The starting design is a nanobody directed at an N-acetylmuramoyl-L-alanine amidase from Bacillaceae, and it sits mainly on the target's loops.

Target: MIPDAQASKVTYGKANTRKFIVVHETDNTRSGADADAHARLQYNGNSRSASWHYTVDDKEAVQSFKHAWRCWAAGNNTGNNEGIQIEVCFNSDGNYQKAMQNAAELVAKIMKDENIPIQNVVQHNHFSGKNCPRNMREGKISWSKFITMVKNASGNAQQQK

Starting design: QVQLQESGGGLVQPGGSLRLSCAASGDFSSVDRVGWYRQAPGHQRELVAVKDSGGGAGYTESVKGRFTISRDNARKMVYLQMNSLKPEDTAVYYCNALIYGDGGSIFSGPVYWGQGTQVTVSS

Folding the sequences together gives this model.
Amino acid sequence: MIPDAQASKVTYGKANTRKFIVVHETDNTRSGADADAHARLQYNGNSRSASWHYTVDDKEAVQSFKHAWRCWAAGNNTGNNEGIQIEVCFNSDGNYQKAMQNAAELVAKIMKDENIPIQNVVQHNHFSGKNCPRNMREGKISWSKFITMVKNASGNAQQQK
Amino acid sequence: QVQLQESGGGLVQPGGSLRLSCAASGDFSSVDRVGWYRQAPGHQRELVAVKDSGGGAGYTESVKGRFTISRDNARKMVYLQMNSLKPEDTAVYYCNALIYGDGGSIFSGPVYWGQGTQVTVSS
Repeated sequence: MIPDAQASKVTYGKANTRKFIVVHETDNTRSGADADAHARLQYNGNSRSASWHYTVDDKEAVQSFKHAWRCWAAGNNTGNNEGIQIEVCFNSDGNYQKAMQNAAELVAKIMKDENIPIQNVVQHNHFSGKNCPRNMREGKISWSKFITMVKNASGNAQQQK
Repeated sequence: QVQLQESGGGLVQPGGSLRLSCAASGDFSSVDRVGWYRQAPGHQRELVAVKDSGGGAGYTESVKGRFTISRDNARKMVYLQMNSLKPEDTAVYYCNALIYGDGGSIFSGPVYWGQGTQVTVSS
């Protein structure tokens, strides 16, 4: 986790309304381009004018910023000011299906912690118009399957109401 | 390819104003994000402001309300209006431009930087 003193210099203020979860893929196929590698890029002064809350791979989810910080990854004011930004890794030495499962479990947890409904779990495309998350959009594991995985993780956690 | 050149820096008294300009050449219409960074001697380069092509702007807390980033696509210009300047704003200011990679990735597209322009705020 990046300390608050550093977060205040590399994010856009502690005023995120946390109404959305915005799902991206890194689309970085290099071997070793896992969650820890991308989190370290952010910790070490990311020169790409971007920030994001979580990076997730087949082994772990790494949180870089508290949800209240506004990260700049969505390409749109609403997504940037109101969204929790998640990057799912696509490294060649990882298991993408397992990374997707870990991401779904993380999303289900954030939904519960922040009281965010499933309809506000959206693609980066929703705010940006970009083809992201590309692999979920182009059909290897579809977006609708990902949403089913999130619902299953949420249902297991909630029990009956 | 995009090349960037900053101008408009200088010496100003506290409370004063400056407008920095960043002239782009090349394929500016493809740029997804423009930004301003600054670096003081002995410090890391830090983010000041960013603007997405989809609208909206973000600012670090230390400059919010005082600085305004804007972008003029027709003129291929990025601006930073700096008001109510403080000695702590003294730095070299850099503009940058980011193009998202295929699949909308912030990690695989190119980033272009200018050479920088000095802003000095002192009495």

Numbering is sequential along each chain, with no antibody scheme. All structures are computed, and each change in binding reflects a model's rating of the predicted interface, with nothing measured.

The binder's CDR3 reaches the target's T26, H38, R48, A50, W52, E87 and K130. CDR1 and CDR2 gather around target W72, binder D32 forms a salt bridge with target K130, and the framework meets target Y12 and S49. Each trial mutates the template, meaning the best design so far.

Trial 1 is D102E, in CDR3, where the aspartate only grazes the target's D27 and R134. Predicted binding is about the same, so the template stays. The longer glutamate forms a salt bridge with R134, while binder L47 loses contact with target Y12. An exposed ion pair may gain little because it competes with water.

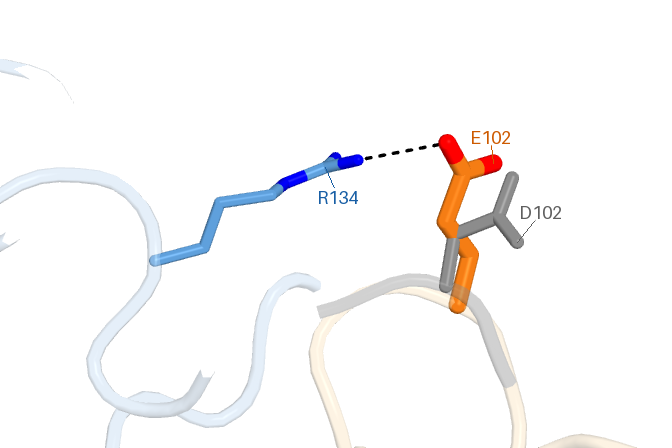
D102E beside target R134, with the old side chain in gray, the new one in orange and the target in blue. In every panel, a dashed line is a polar contact in that particular model; the text counts only contacts that most of the models share.

Trial 2 makes R33A in CDR1. The arginine packs against the target's S49 and W72 and hydrogen-bonds to their backbones. The variant is predicted to bind about as well and is not kept. Alanine hardly reaches W72, but binder L47 gains contacts with target K9, V10 and T11. The arginine seems dispensable, perhaps because the framework compensates.

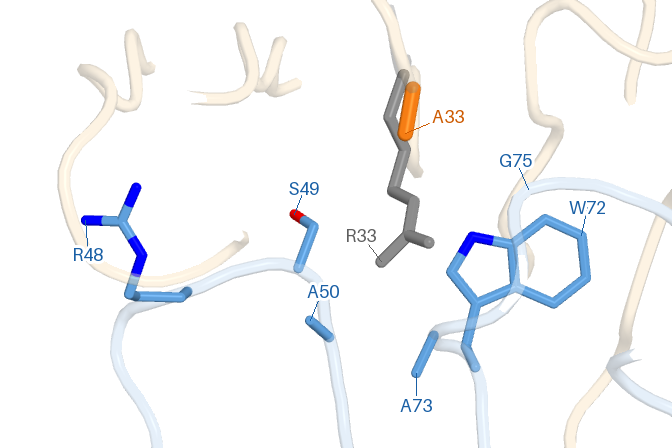
R33A with target S49, W72 and their neighbors.

Trial 3, I106D, replaces a CDR3 side chain lying against the target's A50 and W52, at a position whose backbone hydrogen-bonds to target R48. It is predicted to bind worse and is dropped. The model cannot place this variant reliably. Putting a charge against nonpolar groups is a plausible cost.

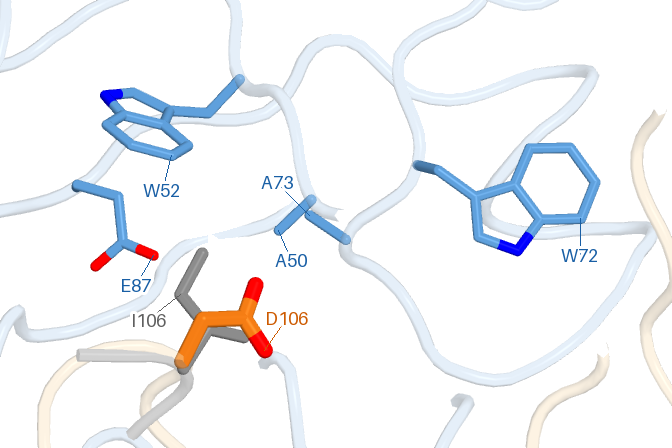
I106D among target A50, W52, A73 and E87.

Trial 4 combines D52A/I106P. In CDR2, D52 hydrogen-bonds to the target's W72 and N80 and packs on W72 and G75, while I106 meets A50, W52 and R48. The pair is predicted to bind much worse and is discarded. No dependable pose emerges. Alanine gives up side-chain hydrogen bonds and proline constrains the loop, so either could be responsible.

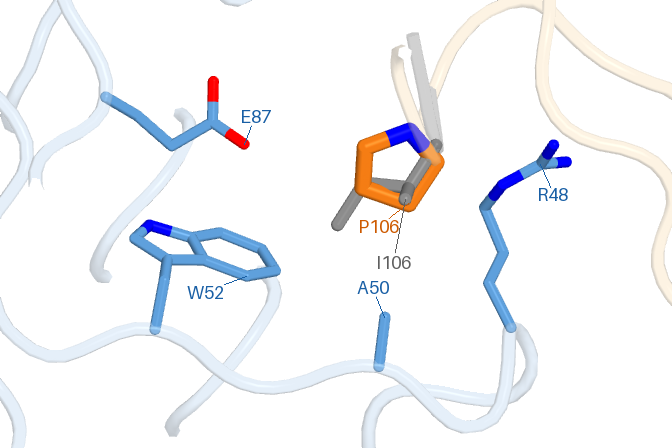
I106P near target R48, A50, W52 and E87.

Trial 5 tests Y59W/F107R. Y59 of CDR2 brushes the target's T11 and Y12, and F107 of CDR3 nestles among T26, H38, W52 and E87. The prediction is for worse binding, and the template stands. The pose is uncertain. Arginine may suit this partly aromatic pocket poorly despite E87, although the tryptophan could also contribute.

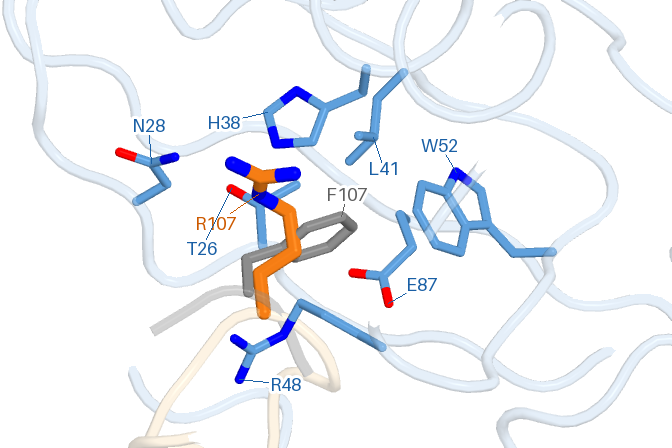
F107R with target T26, H38, W52 and E87.

Trial 6 is D52M/V111I. D52 makes its hydrogen bonds to target W72 and N80, and V111 in CDR3 rests on target R48. This variant is predicted to bind worse and is set aside. Its placement is unreliable. Losing the polar group at 52 may matter, but the extra bulk at 111 is not tested separately.

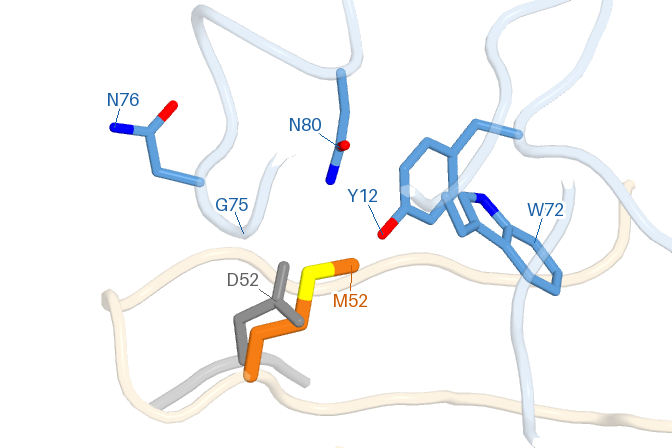
D52M near target W72, G75, N76 and N80.

Trial 7 puts two tryptophans into CDR3 with L98W/G104W. L98 packs against target R48, and G104 skims target H124, K130, N131 and C132. Binding is predicted to be much worse, and neither mutation stays. The model settles on no clear arrangement, possibly because one or both rings lack room.

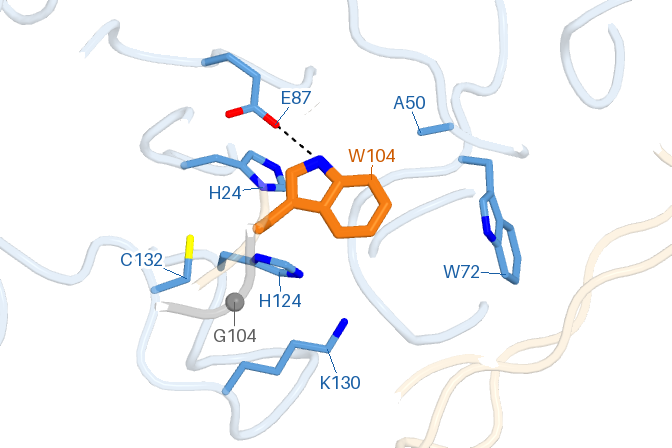
G104W among target H124, K130, C132 and nearby residues.

Trial 8 makes F107L, changing the ring that sits among the target's T26, H38, W52 and E87. The variant is predicted to bind better and becomes the template. Leucine keeps the same partners. The backbone of binder G104 gains a hydrogen bond to target H124, and binder S105 and L47 gain bonds to the backbones of target E25 and K9. Binder L98 and I106 lose their packing on R48 and W52, respectively. The smaller hydrophobe probably lets the loop settle more favorably.

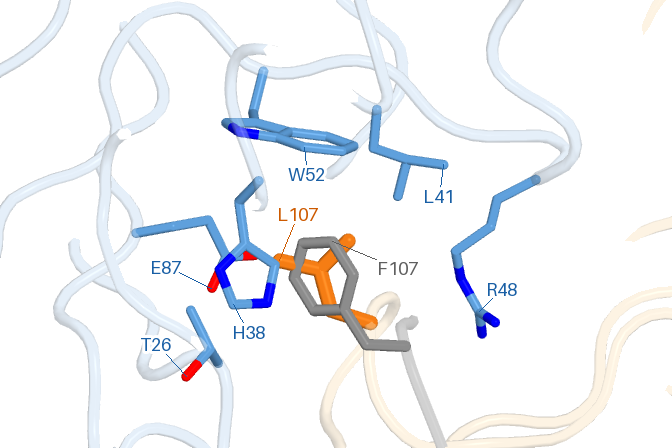
F107L with target T26, H38, W52 and E87.

Trial 9 pairs V50N/G104N. V50 in CDR2 packs against the target's Y12 and W72, and G104 makes the backbone bond to H124. The result is predicted to bind much worse and is dropped. Binder N50 hydrogen-bonds to Y12 but leaves W72, and N104 touches target N131 without the H124 bond. Either loss could explain the decline.

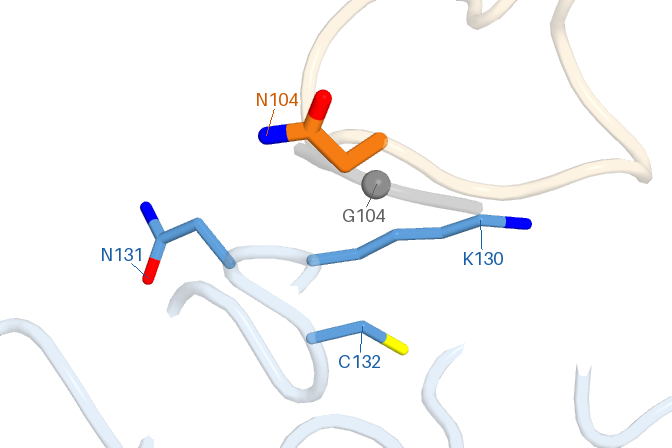
G104N beside target K130, N131 and C132.

Trial 10 is V50I/S105F. V50 touches target Y12 and W72, while S105 in CDR3 hydrogen-bonds to the backbone of target E25 and T26. Predicted binding is worse, so the template is unchanged. Isoleucine keeps only W72, and phenylalanine lies against target D27, C132 and R134. That packing may not repay the lost hydrogen bonds, though the two mutations cannot be separated.

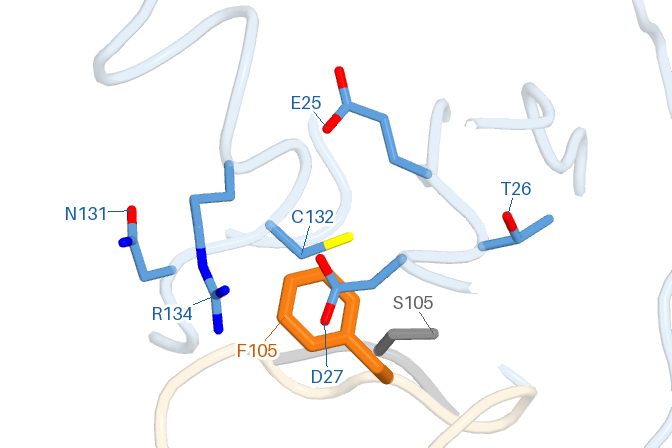
S105F with target E25, T26, D27, C132 and R134.

Trial 11 tries A57G in CDR2, where alanine makes only slight contact with the target's W72 and N77. It is predicted to bind about equally well and is not adopted. The glycine backbone forms a hydrogen bond to N77, which appears to add little by itself.

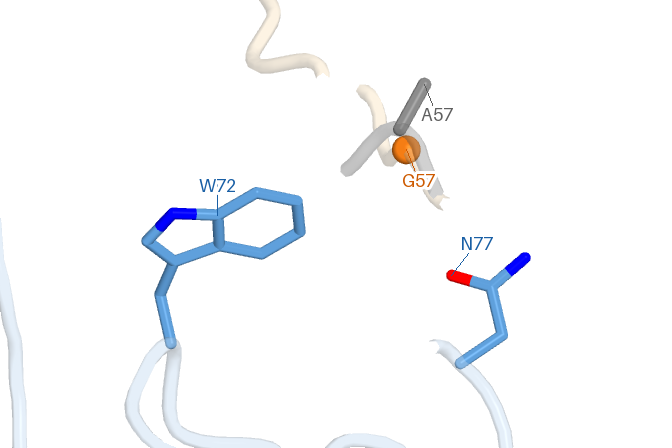
A57G beside target W72 and N77.

Trial 12 combines R33F/A57G. R33 packs on and hydrogen-bonds to target S49 and W72, and A57 grazes W72 and N77. The pair is predicted to bind better, and both mutations enter the template. Phenylalanine packs against target W72 and G75, and glycine again bonds to N77. Since A57G alone makes little difference, the ring likely drives the gain, perhaps by covering a nonpolar surface better than arginine or alanine does.

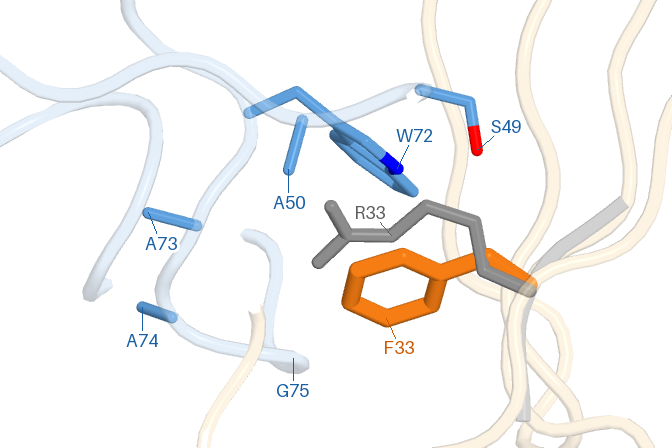
R33F with target S49, W72, A73 and G75.

Trial 13 shortens a CDR3 residue with L98V. In this template the leucine only skirts the target's R48, S49 and A50. The variant is predicted to bind much worse and is discarded. Valine still grazes R48 and S49, and binder Y37 gains a hydrogen bond to S49. However, binder E46, L47 and S105 lose contacts with target K9, V10 and E25, respectively. The local contacts do not explain so large an effect, and leucine may instead support the loop's shape.

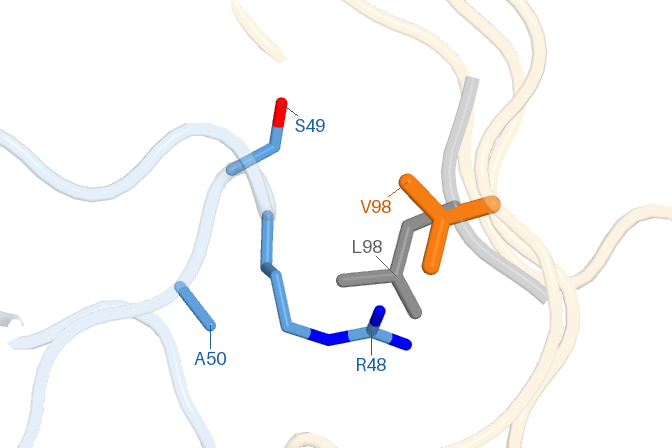
L98V near target R48, S49 and A50.

Trial 14 is D52N, at an aspartate that now just packs against target W72. Predicted binding is essentially unchanged, and aspartate stays. Asparagine touches W72 and G75. The negative charge seems unnecessary when a polar group of similar size takes its place.

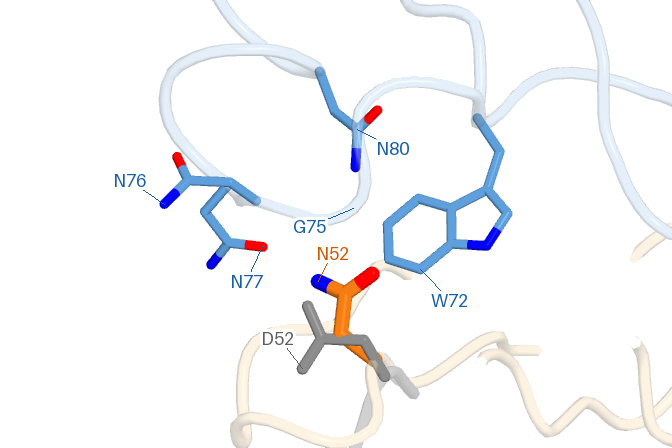
D52N with target W72, G75, N76 and N80.

Trial 15 makes G57V/S108D. The G57 backbone bonds to target N77, and S108 in CDR3 rests against target D27. This variant is predicted to bind better and becomes the template. Valine preserves the N77 bond. The new aspartate packs against D27 despite their like charges, and binder S105 loses its bond to target E25. These contacts do not account for the gain, and neither mutation can be credited alone.

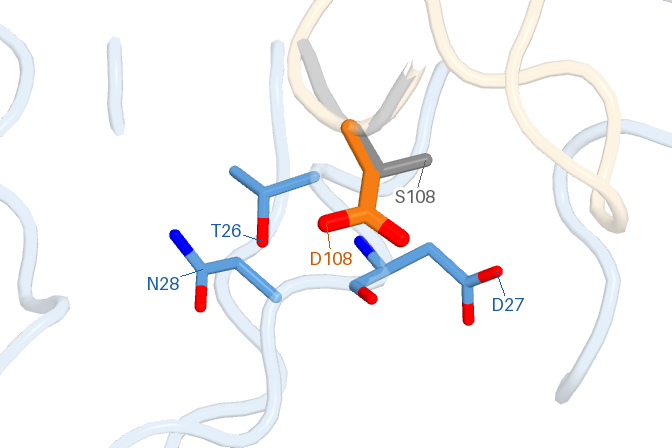
S108D beside target T26, D27 and N28.

Trial 16 tests I106V/D108N. I106 packs on the target's A50 and A73 and bonds through its backbone to R48, while D108 lies against D27. The pair is predicted to bind worse and is left out. Valine keeps A50 and the R48 bond but loses A73. Asparagine removes the charge conflict and hydrogen-bonds to the D27 backbone. Reduced packing may outweigh that relief, or the aspartate may help in a way the contacts do not show.

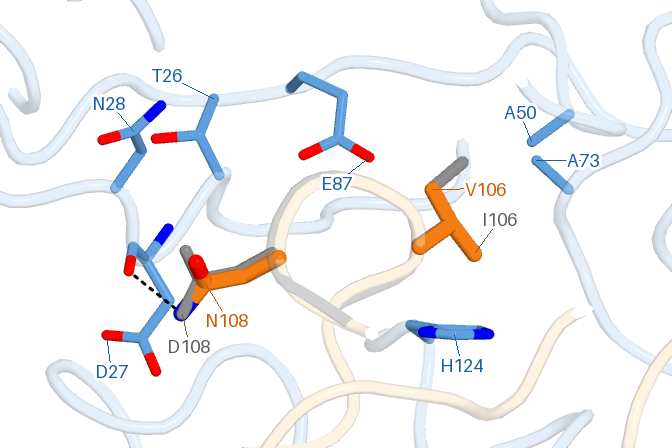
I106V/D108N with target D27, A50, A73 and their neighbors.

Trial 17 changes CDR2 with G54S/V57A. G54 brushes target G75 and N76, and V57 makes the backbone bond to N77. Binding is predicted to be worse, so the template holds. Serine makes the same faint contacts as glycine, while alanine lacks the N77 bond, as it does in the starting design. That loss or a less flexible turn at 54 could be the cause.

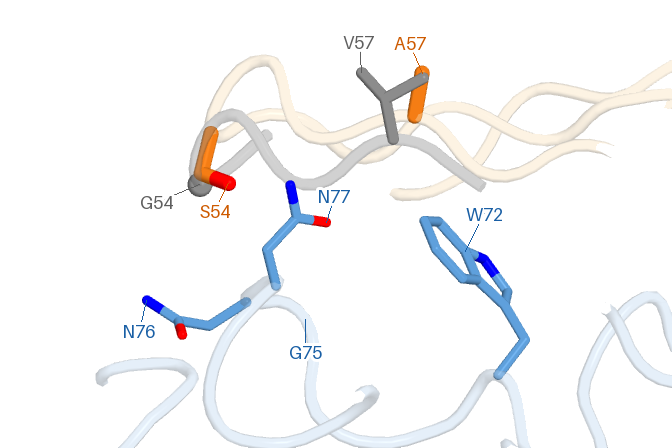
G54S/V57A near target W72, G75, N76 and N77.

Trial 18 is G109H, at a CDR3 glycine whose backbone hydrogen-bonds to target R48. It is predicted to bind much worse and is dropped. The model finds no trustworthy pose. Histidine may crowd R48 or disfavor a backbone shape that glycine allows.

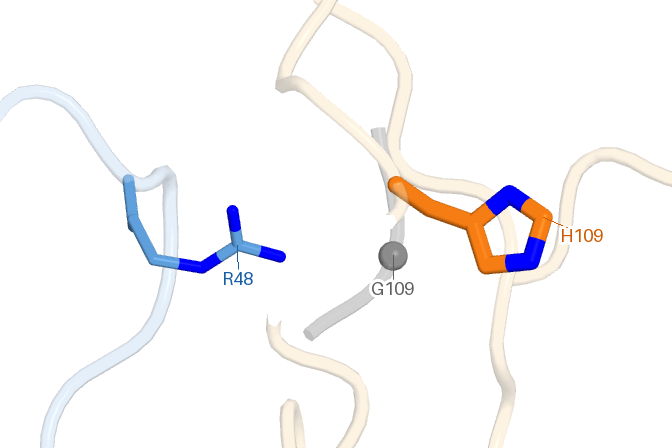
G109H laid onto the template's pose, beside target R48.

The best design is the one from trial 15, which carries R33F/A57V/F107L/S108D. It is predicted to bind much better than the starting design, and its interface is modelled with confidence.

Final design: QVQLQESGGGLVQPGGSLRLSCAASGDFSSVDFVGWYRQAPGHQRELVAVKDSGGGVGYTESVKGRFTISRDNARKMVYLQMNSLKPEDTAVYYCNALIYGDGGSILDGPVYWGQGTQVTVSS

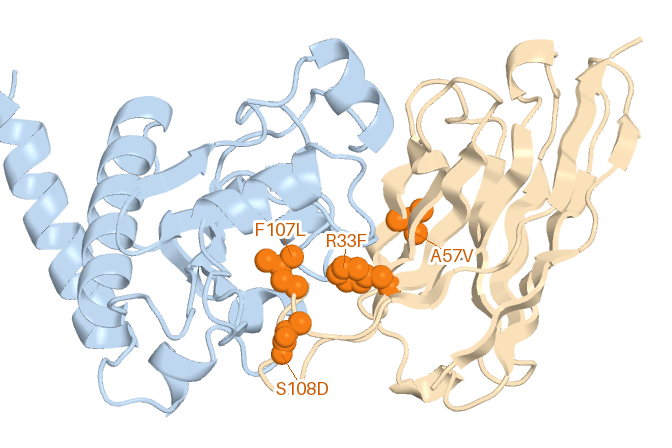
The final complex, with the target pale blue, the binder pale orange and side chains that differ from the start as orange spheres.

Against this target, the predictions favor well-fitted hydrophobic side chains supported by backbone hydrogen bonds. The clearest preferences in the binder are leucine at 107, among target T26, H38, W52 and E87, and phenylalanine at 33, on target W72. Isoleucine at 106 covers target A50 and A73, and leucine at 98 is worth keeping despite its few contacts. Glycine at 109 preserves a backbone bond to target R48.

With less certainty, since the evidence comes largely from paired mutations, they favor G104 and S105 for bonds to target H124 and T26, valine at 50, a small polar residue at 52, and V57 together with D108. Binder D32 keeps its salt bridge to target K130 but is untested. The predictions argue against a negative charge at 106, a shorter branched residue at 98 and bulk at 109, and probably at 104 too. An extra salt bridge or hydrogen bond at the edge of the site does not by itself improve predicted binding.